Interviewer: The target is a DUF3240 domain-containing protein from Gammaproteobacteria: MLIQNNSLEQLLVVIAPVEIKDDLVDTLMSLECVSGFNFSEIGGYSKTHSQYDIGEQVQGYRKLQRFEIVHQSIEEAIILKALKKVCRNAQIRYWISPINSMGHI

The starting nanobody, numbered sequentially along its chain, is: QVQLQESGGGLVQAGGSLRLSCAASGNTRDIYVMGWYRQAPGKEREFVAAITRDGLTEYADSVKGRFTISRDNAKNTVYLQMNSLKPEDTAVYYCASSRYNYWGQGTQVTVSS

In silico complex, binder last:
């Protein structure tokens, strides 16, 4: 059986405070296995307010950074290890989704 | 393309040790990460360990302290030293690499109690 495309391309999404954006970018740029990534500024709403300042606690809203890192499954643990060092004192949410297919046009 | 060839599996009693090898051949220029997955019968494949070209490692929690991954870049070969083996470690172990052929044919590890 051919398993050349058996590697699972995966999408890692990381939601992080604005304050650590530059550290996240520096970390991702330093990883040899990460060829690229993108980010966007988003607003987040949460019913649990433990990490919010006073204004955020009243509204339940924060400005956040959403990073997208396409990678291969064997690279996941390495990428997460590096990101966890940067995000040690922040509760960083992440999730990983499979990618069914990808390419260039 | 890249081919991965695992070796070193076998039958061992609990508490014993085995060393797995995986040699990559072919166009290996862009292999940055190599590592191991395992799959027990009826279960999903699970991550075991990974190592970068620069020697950074990560392990699944279930094997930390018992397994050690290492790499010889000149030979494009990764090794998994498995100590203090438990029956729960019984599985087919698959070598994987970034960019190319992520699965070899696997090598069976069986740990008897």
């Amino acid at each position: 059986m051919l398993i050349q495309n058996n590697s699972l391309e995966q999408l890692l999404v990381v939601i992080a405070p604005v304050e650590i954006k530059d550290d996240l970018v520096d970390t991702l740029m330093s990883l040899e296995c990460v060829s690229g990534f993108n980010f966007s500024e988003i607003g987040g709403y949460s019913k649990t307010h433990s990490q919010y300042d006073i204004g955020e606690q009243v509204q339940g809203y924060r400005k956040l950074q959403r990073f997208e890192i396409v990678h291969q499954s064997i690279e996941e643990a390495i990428i997460l290890k590096a990101l966890k060092k940067v995000c040690r004192n922040a509760q960083i949410r992440y999730w990983i989704s499979p990618i069914n297919s990808m390419g260039h046009i | 393309q890249v081919q991965l060839q695992e070796s070193g599996g076998g039958l061992v009693q609990a508490g014993g040790s085995l060393r797995l090898s995986c040699a990559a051949s072919g166009n290996t220029r862009d292999i940055y990460v190599m590592g191991w997955y395992r799959q027990a019968p009826g279960k999903e494949r699970e991550f075991v360990a990974a190592i970068t070209r620069d020697g950074l490692t990560e392990y699944a929690d279930s094997v930390k302290g018992r397994f050690t991954i290492s790499r010889d870049n000149a030979k494009n070969t990764v090794y998994l030293q498995m100590n203090s083996l438990k029956p729960e470690d019984t599985a087919v172990y698959y070598c994987a690499s970034s960019r190319y052929n992520y699965w070899g044919q696997g090598t069976q590890v069986t740990v008897s109690s």

Designer: All structures and binding effects here are computed predictions rather than experimental measurements.

Interviewer: The first mutant has L to I at position 56 in CDR2 and Y to S at position 100 in CDR3. The old residues only graze target I78 and Q4, respectively. What happens?

Designer: The pair is predicted to strengthen binding and becomes the baseline. I56 rests against target K81, and the S100 backbone hydrogen-bonds to target Q72. Either contact could explain the gain.

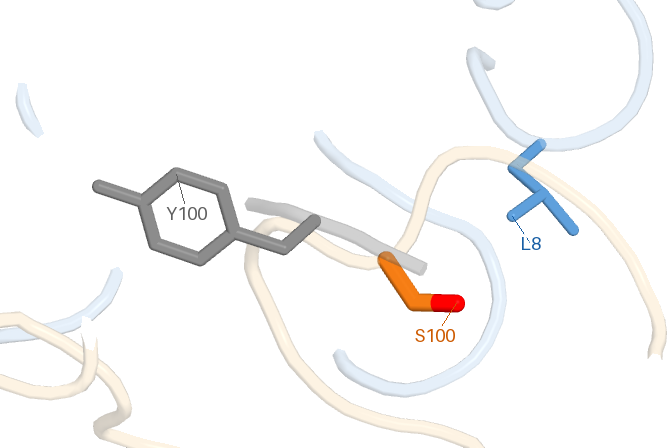
Y to S at position 100 near target L8, with the old side chain gray, the new one orange and the target blue. Dashes in these pictures mark polar contacts in a single prediction; the discussion ignores those that don't recur across predictions.

Interviewer: What about G to E at position 35 in CDR1, with I to L at position 56? G35 brushes target I74, while I56 meets target K81.

Designer: Predicted binding weakens sharply, with no reliable placement of the nanobody. Leucine is tolerated in the starting design, so I suspect the charged glutamate beside hydrophobic I74.

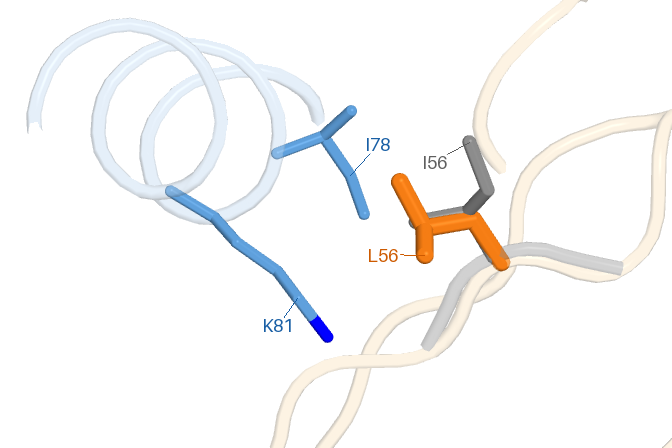
I to L at position 56, overlaid on the earlier design's pose, with target I78 and K81.

Interviewer: Next, T to R at position 52 in CDR2 and S to N at position 100. T52 contacts target I78, and S100 bonds to target Q72.

Designer: This is predicted to weaken binding greatly, leaving no dependable structure to interpret. Arginine may be too long and charged to sit against I78.

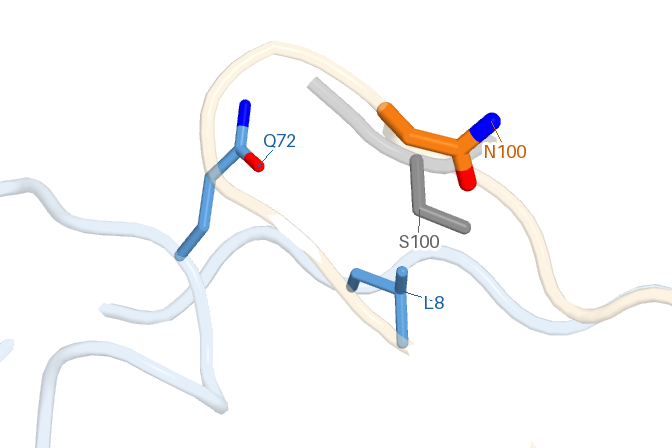
S to N at position 100, with target L8 and Q72.

Interviewer: In CDR1, take Y to F at position 32 and V to A at position 33. Y32 lies against target E32 and C33, and V33 against target C33, I74, E75 and I78.

Designer: Much weaker binding is predicted. F32 keeps its partners and adds I78, but A33 only skims I74 and E75. Losing valine's branched side chain probably leaves a gap in the hydrophobic packing.

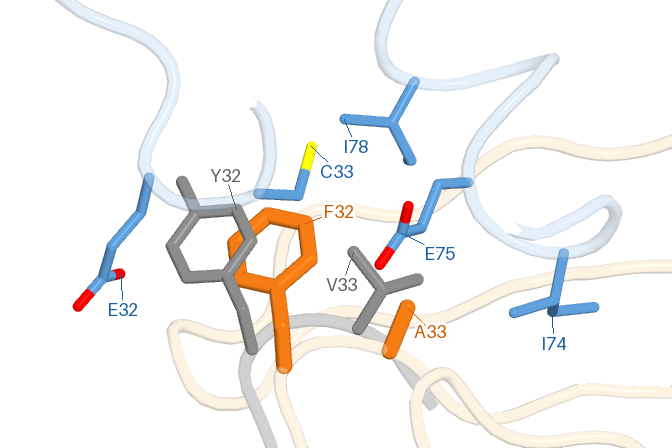
Y to F at position 32 and V to A at position 33, with target E32, C33, I74, E75 and I78.

Interviewer: And T to A at position 52, with N to H at position 101 in CDR3? T52 sits on target I78, while N101 lightly touches target N5 and L8.

Designer: Together they strengthen predicted binding, and both join the baseline. A52 still meets I78, and H101 grazes target N5, N6, L8, E9 and Q72. A small nonpolar group may suit I78, but the contacts don't settle which substitution helps.

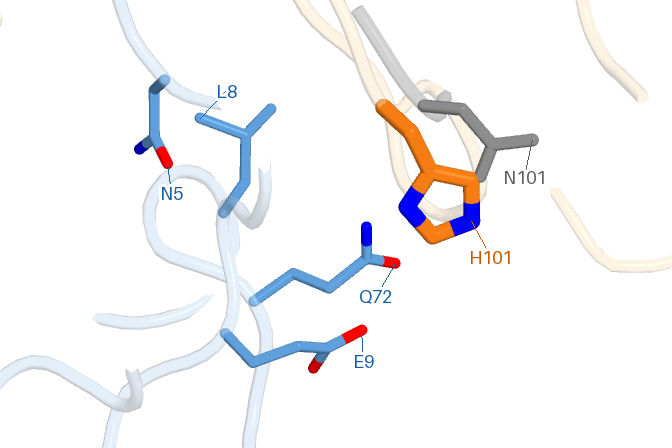
N to H at position 101, with target N5, L8, E9 and Q72.

Interviewer: How do I to W at position 56 and T to Q at position 57 fare? Both CDR2 residues contact target K81, T57 through a backbone hydrogen bond.

Designer: They are predicted to weaken binding severely, and the binding mode is uncertain. Tryptophan's large ring might not fit beside the target helix.

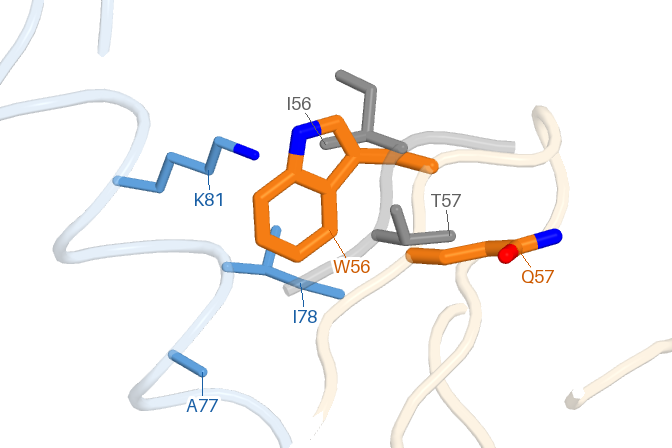
I to W at position 56 and T to Q at position 57, with target A77, I78 and K81.

Interviewer: Consider V to N at position 33 and I to L at position 56. V33 covers the patch around target I74 and I78, and I56 leans on target K81.

Designer: Binding is expected to be far weaker, with no convincing complex. Asparagine's polar amide plausibly loses its water there without finding replacement hydrogen bonds, though its effect isn't isolated.

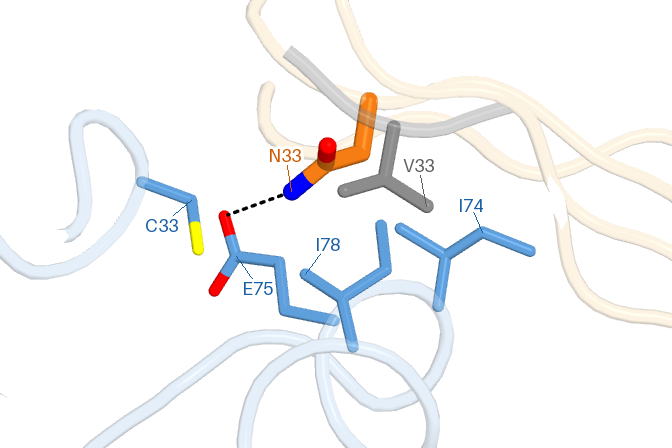
V to N at position 33, with target C33, I74, E75 and I78.

Interviewer: What of Y to N at position 32 and T to E at position 57? Y32 touches target E32 and C33, and T57 bonds to target K81.

Designer: That mutant is predicted to weaken binding. N32 keeps both partners and adds a hydrogen bond to E32, while E57 retains the backbone bond. However, binder R99 and S100 lose their bonds to target Q72, suggesting that CDR3 shifts.

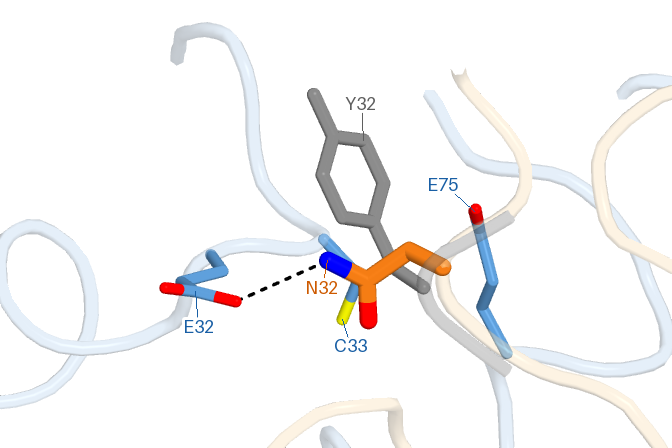
Y to N at position 32, with target E32, C33 and E75.

Interviewer: Now A to G at position 50 in CDR2 and S to T at position 98 in CDR3. A50 contacts target I78, and S98 hydrogen-bonds to target E75.

Designer: The prediction is a large weakening of binding. T98 keeps the E75 bond, but G50 has no lasting contact, and binder S100 releases target Q72. Alanine's lone methyl group may provide important packing against I78.

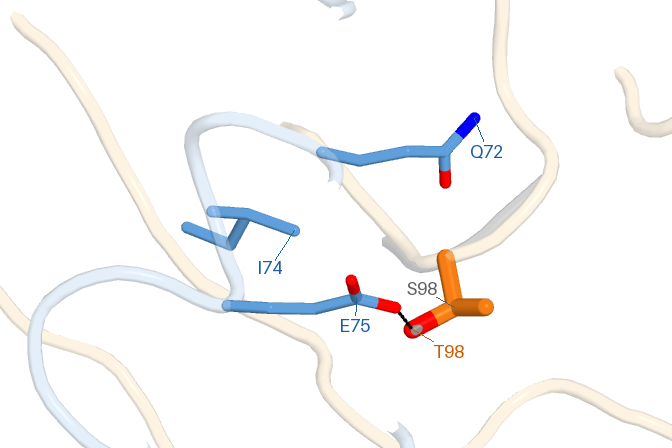
S to T at position 98, with target Q72, I74 and E75.

Interviewer: Suppose we take R to Y at position 53 in CDR2 and S to E at position 98. R53 forms a salt bridge with target E32, and S98 bonds to target E75.

Designer: Modelled binding weakens. The salt bridge disappears, and E98 presses against target Q72, I74 and E75, bringing two negative charges together. Binder Y37 also loses hydrogen bonds. Both substitutions seem poorly matched to these acidic neighbours.

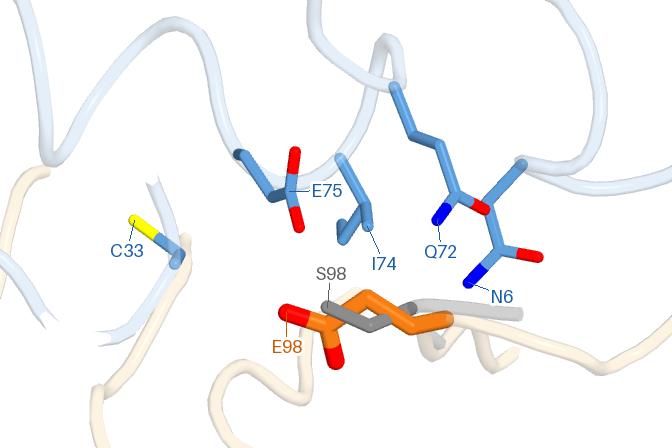
S to E at position 98, with target N6, C33, Q72, I74 and E75.

Interviewer: Then I to V at position 31 in CDR1 and R to G at position 99 in CDR3? I31 has no persistent contact, and the R99 backbone bonds to target Q72.

Designer: These are predicted to strengthen binding, so both carry forward. V31 still lacks a steady partner, G99 keeps the backbone bond, and binder Y102 gains contact with target Q4. Glycine's flexibility might help the loop settle, but the contacts explain little.

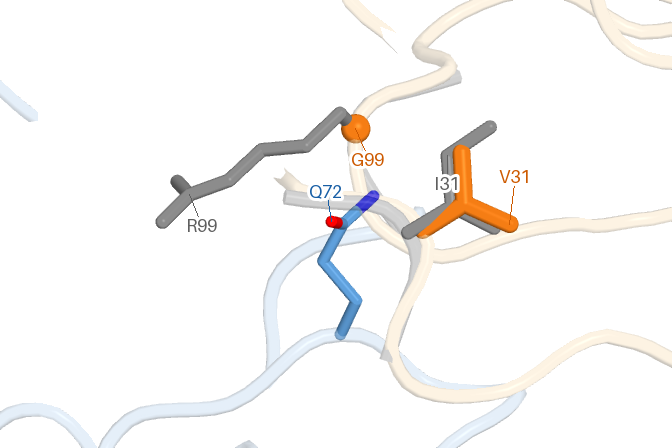
R to G at position 99 and I to V at position 31, with target Q72.

Interviewer: What happens with A to F at position 50 and S to T at position 97 in CDR3? A50 lies against target I78, and S97 brushes target Q72 and I74.

Designer: Predicted binding weakens steeply, and the nanobody has no well-defined position. Phenylalanine may overfill a space that alanine fits and glycine leaves empty.

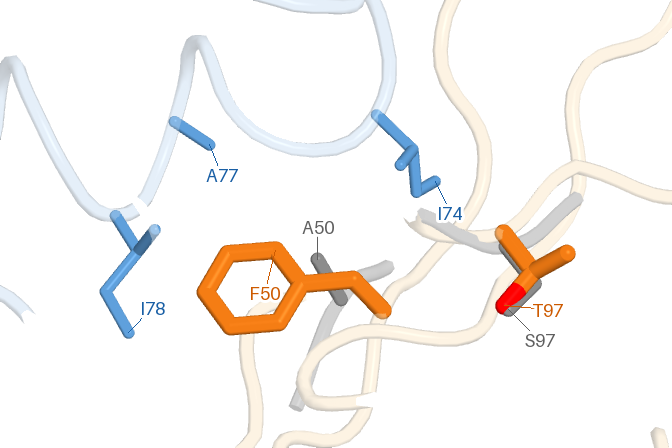
A to F at position 50 and S to T at position 97, with target I74, A77 and I78.

Interviewer: What follows from G to L at position 99 and Y to D at position 102, both in CDR3? G99 bonds to target Q72, and Y102 rests on target Q4.

Designer: Weaker binding is predicted. L99 preserves the bond, but D102 merely brushes target L8, and framework W103 loses contact with target N5. Reduced packing along the target's N-terminal stretch is a possible cause.

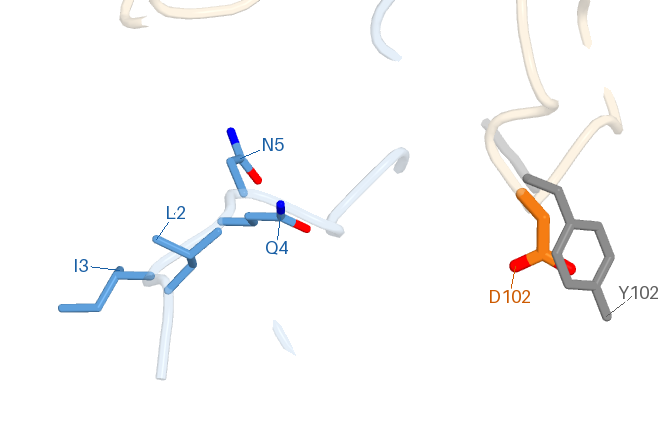
Y to D at position 102, with target L2, I3, Q4 and N5.

Interviewer: And R to L at position 53, with Y to F at position 102? R53 pairs with target E32, while Y102 meets target Q4.

Designer: This also weakens predicted binding. F102 moves onto target I3, and L53 hardly reaches E32. Leucine cannot form the salt bridge, which likely contributes.

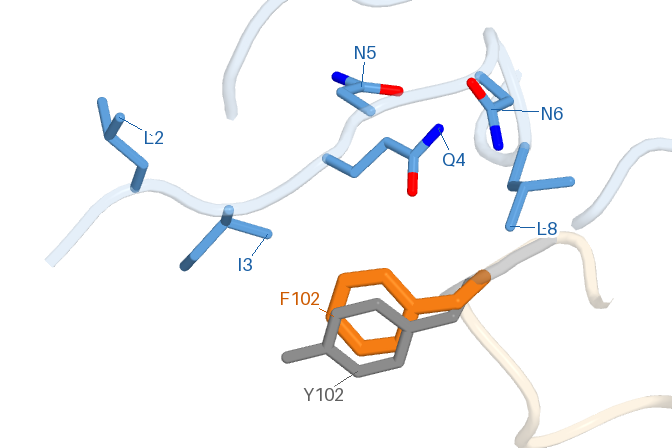
Y to F at position 102, with target L2, I3, Q4, N5, N6 and L8.

Interviewer: How about G to A at position 35 and S to R at position 100? G35 grazes target I74, and the S100 backbone bonds to target Q72.

Designer: Binding is predicted to weaken. A35 gains packing against I74, but R100 makes no stable contact, and framework Y37 loses its hydrogen bonds to target S73 and I74. Either larger side chain could be nudging the nanobody out of position.

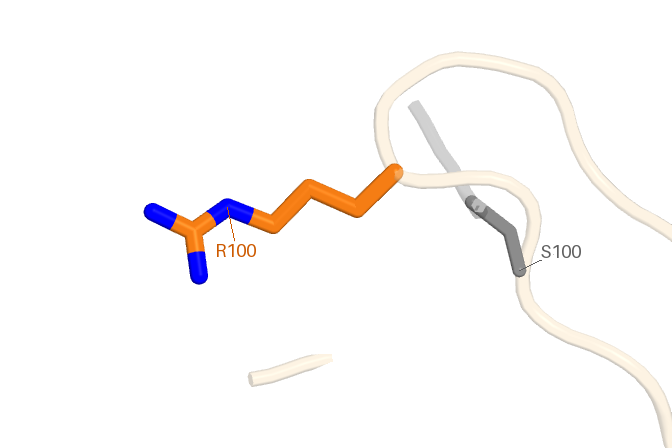
S to R at position 100, with no target residue near enough to draw.

Interviewer: Next are A to Y at position 52 and A to S at position 96 in CDR3. These alanines contact target I78 and I74, respectively.

Designer: They are predicted to weaken binding drastically, and no trustworthy arrangement emerges. As with arginine, position 52 may lack room, although serine also puts a polar group against I74.

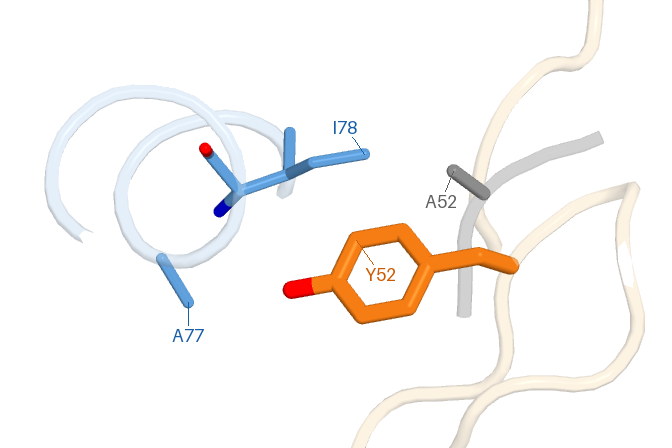
A to Y at position 52, with target A77 and I78.

Interviewer: What about Y to K at position 32 and S to W at position 97? Y32 contacts target E32 and C33, and S97 skims target Q72 and I74.

Designer: Computed binding weakens. Both new residues keep similar contacts, while binder S100 loses its bond to Q72. Lysine forms no salt bridge with E32, and tryptophan seems to add bulk without useful packing.

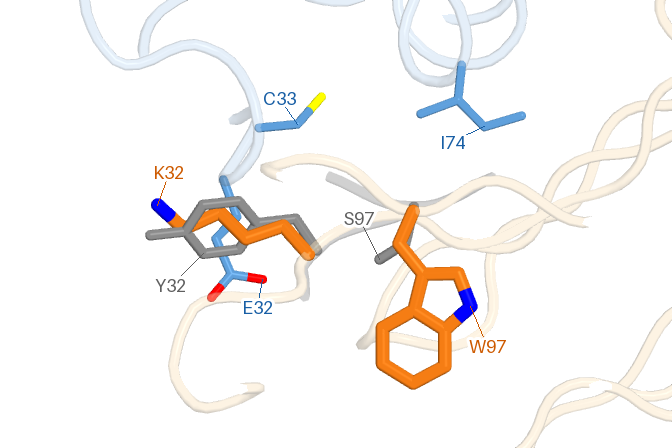
Y to K at position 32 and S to W at position 97, with target E32, C33 and I74.

Interviewer: Take E to G at position 58 in CDR2 and S to L at position 97. E58 rests on target A77, while S97 lightly touches target Q72 and I74.

Designer: The pair is predicted to weaken binding. G58 only grazes target A77 and I78, and L97 gains nothing. Binder A50 moves from target I78 to I74, and binder Y37 loses a hydrogen bond, so the interface may be slipping.

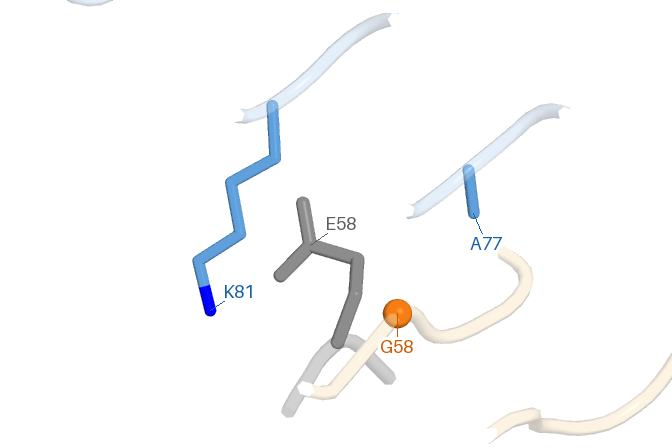
E to G at position 58, with target A77 and K81.

Interviewer: And V to S at position 33, with Y to F at position 102? V33 meets target C33, I74, E75 and I78, and Y102 contacts target Q4.

Designer: Far weaker binding is predicted. Both new residues make only glancing contacts, and binder A52 and I56 lose their packing against the target helix. Serine is probably too small and polar to replace valine.

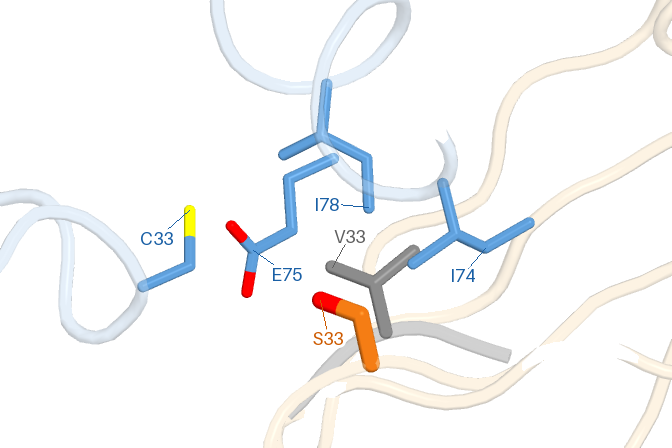
V to S at position 33, with target C33, I74, E75 and I78.

Interviewer: Which design is best overall?

Designer: The baseline carrying V31, A52, I56, G99, S100 and H101. It is predicted to bind far more strongly than the start, with a confidently modelled interface. Its sequence is: QVQLQESGGGLVQAGGSLRLSCAASGNTRDVYVMGWYRQAPGKEREFVAAIARDGITEYADSVKGRFTISRDNAKNTVYLQMNSLKPEDTAVYYCASSGSHYWGQGTQVTVSS

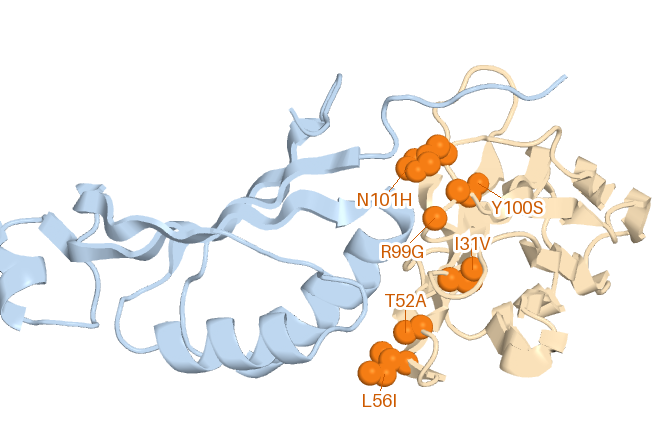
The whole final complex, with the target pale blue, the binder pale orange and side chains that differ from the start as orange spheres.

Interviewer: What does this target want from a binder?

Designer: The predictions favor compact nonpolar residues around target I74 and I78: binder V33, A50, A52 and A96, with glycine at 35. Framework F47 adds packing, Y37 hydrogen-bonds to target S73 and I74, and binder I56, T57 and E58 meet target K81 or A77.

Around that core, they favor binder Y32 and positively charged R53 against target E32, binder S98 bonding to target E75, and small residues at 99 and 100 whose backbones reach target Q72. Aromatic binder Y102 and W103 cover target Q4 and N5.

They disfavor bulk at binder positions 35, 50, 52 and 97, smaller or polar residues at 33, glycine at 50, losing the charge at 53, and negative charge at 98. Because the substitutions come in pairs, each single-position preference remains an inference.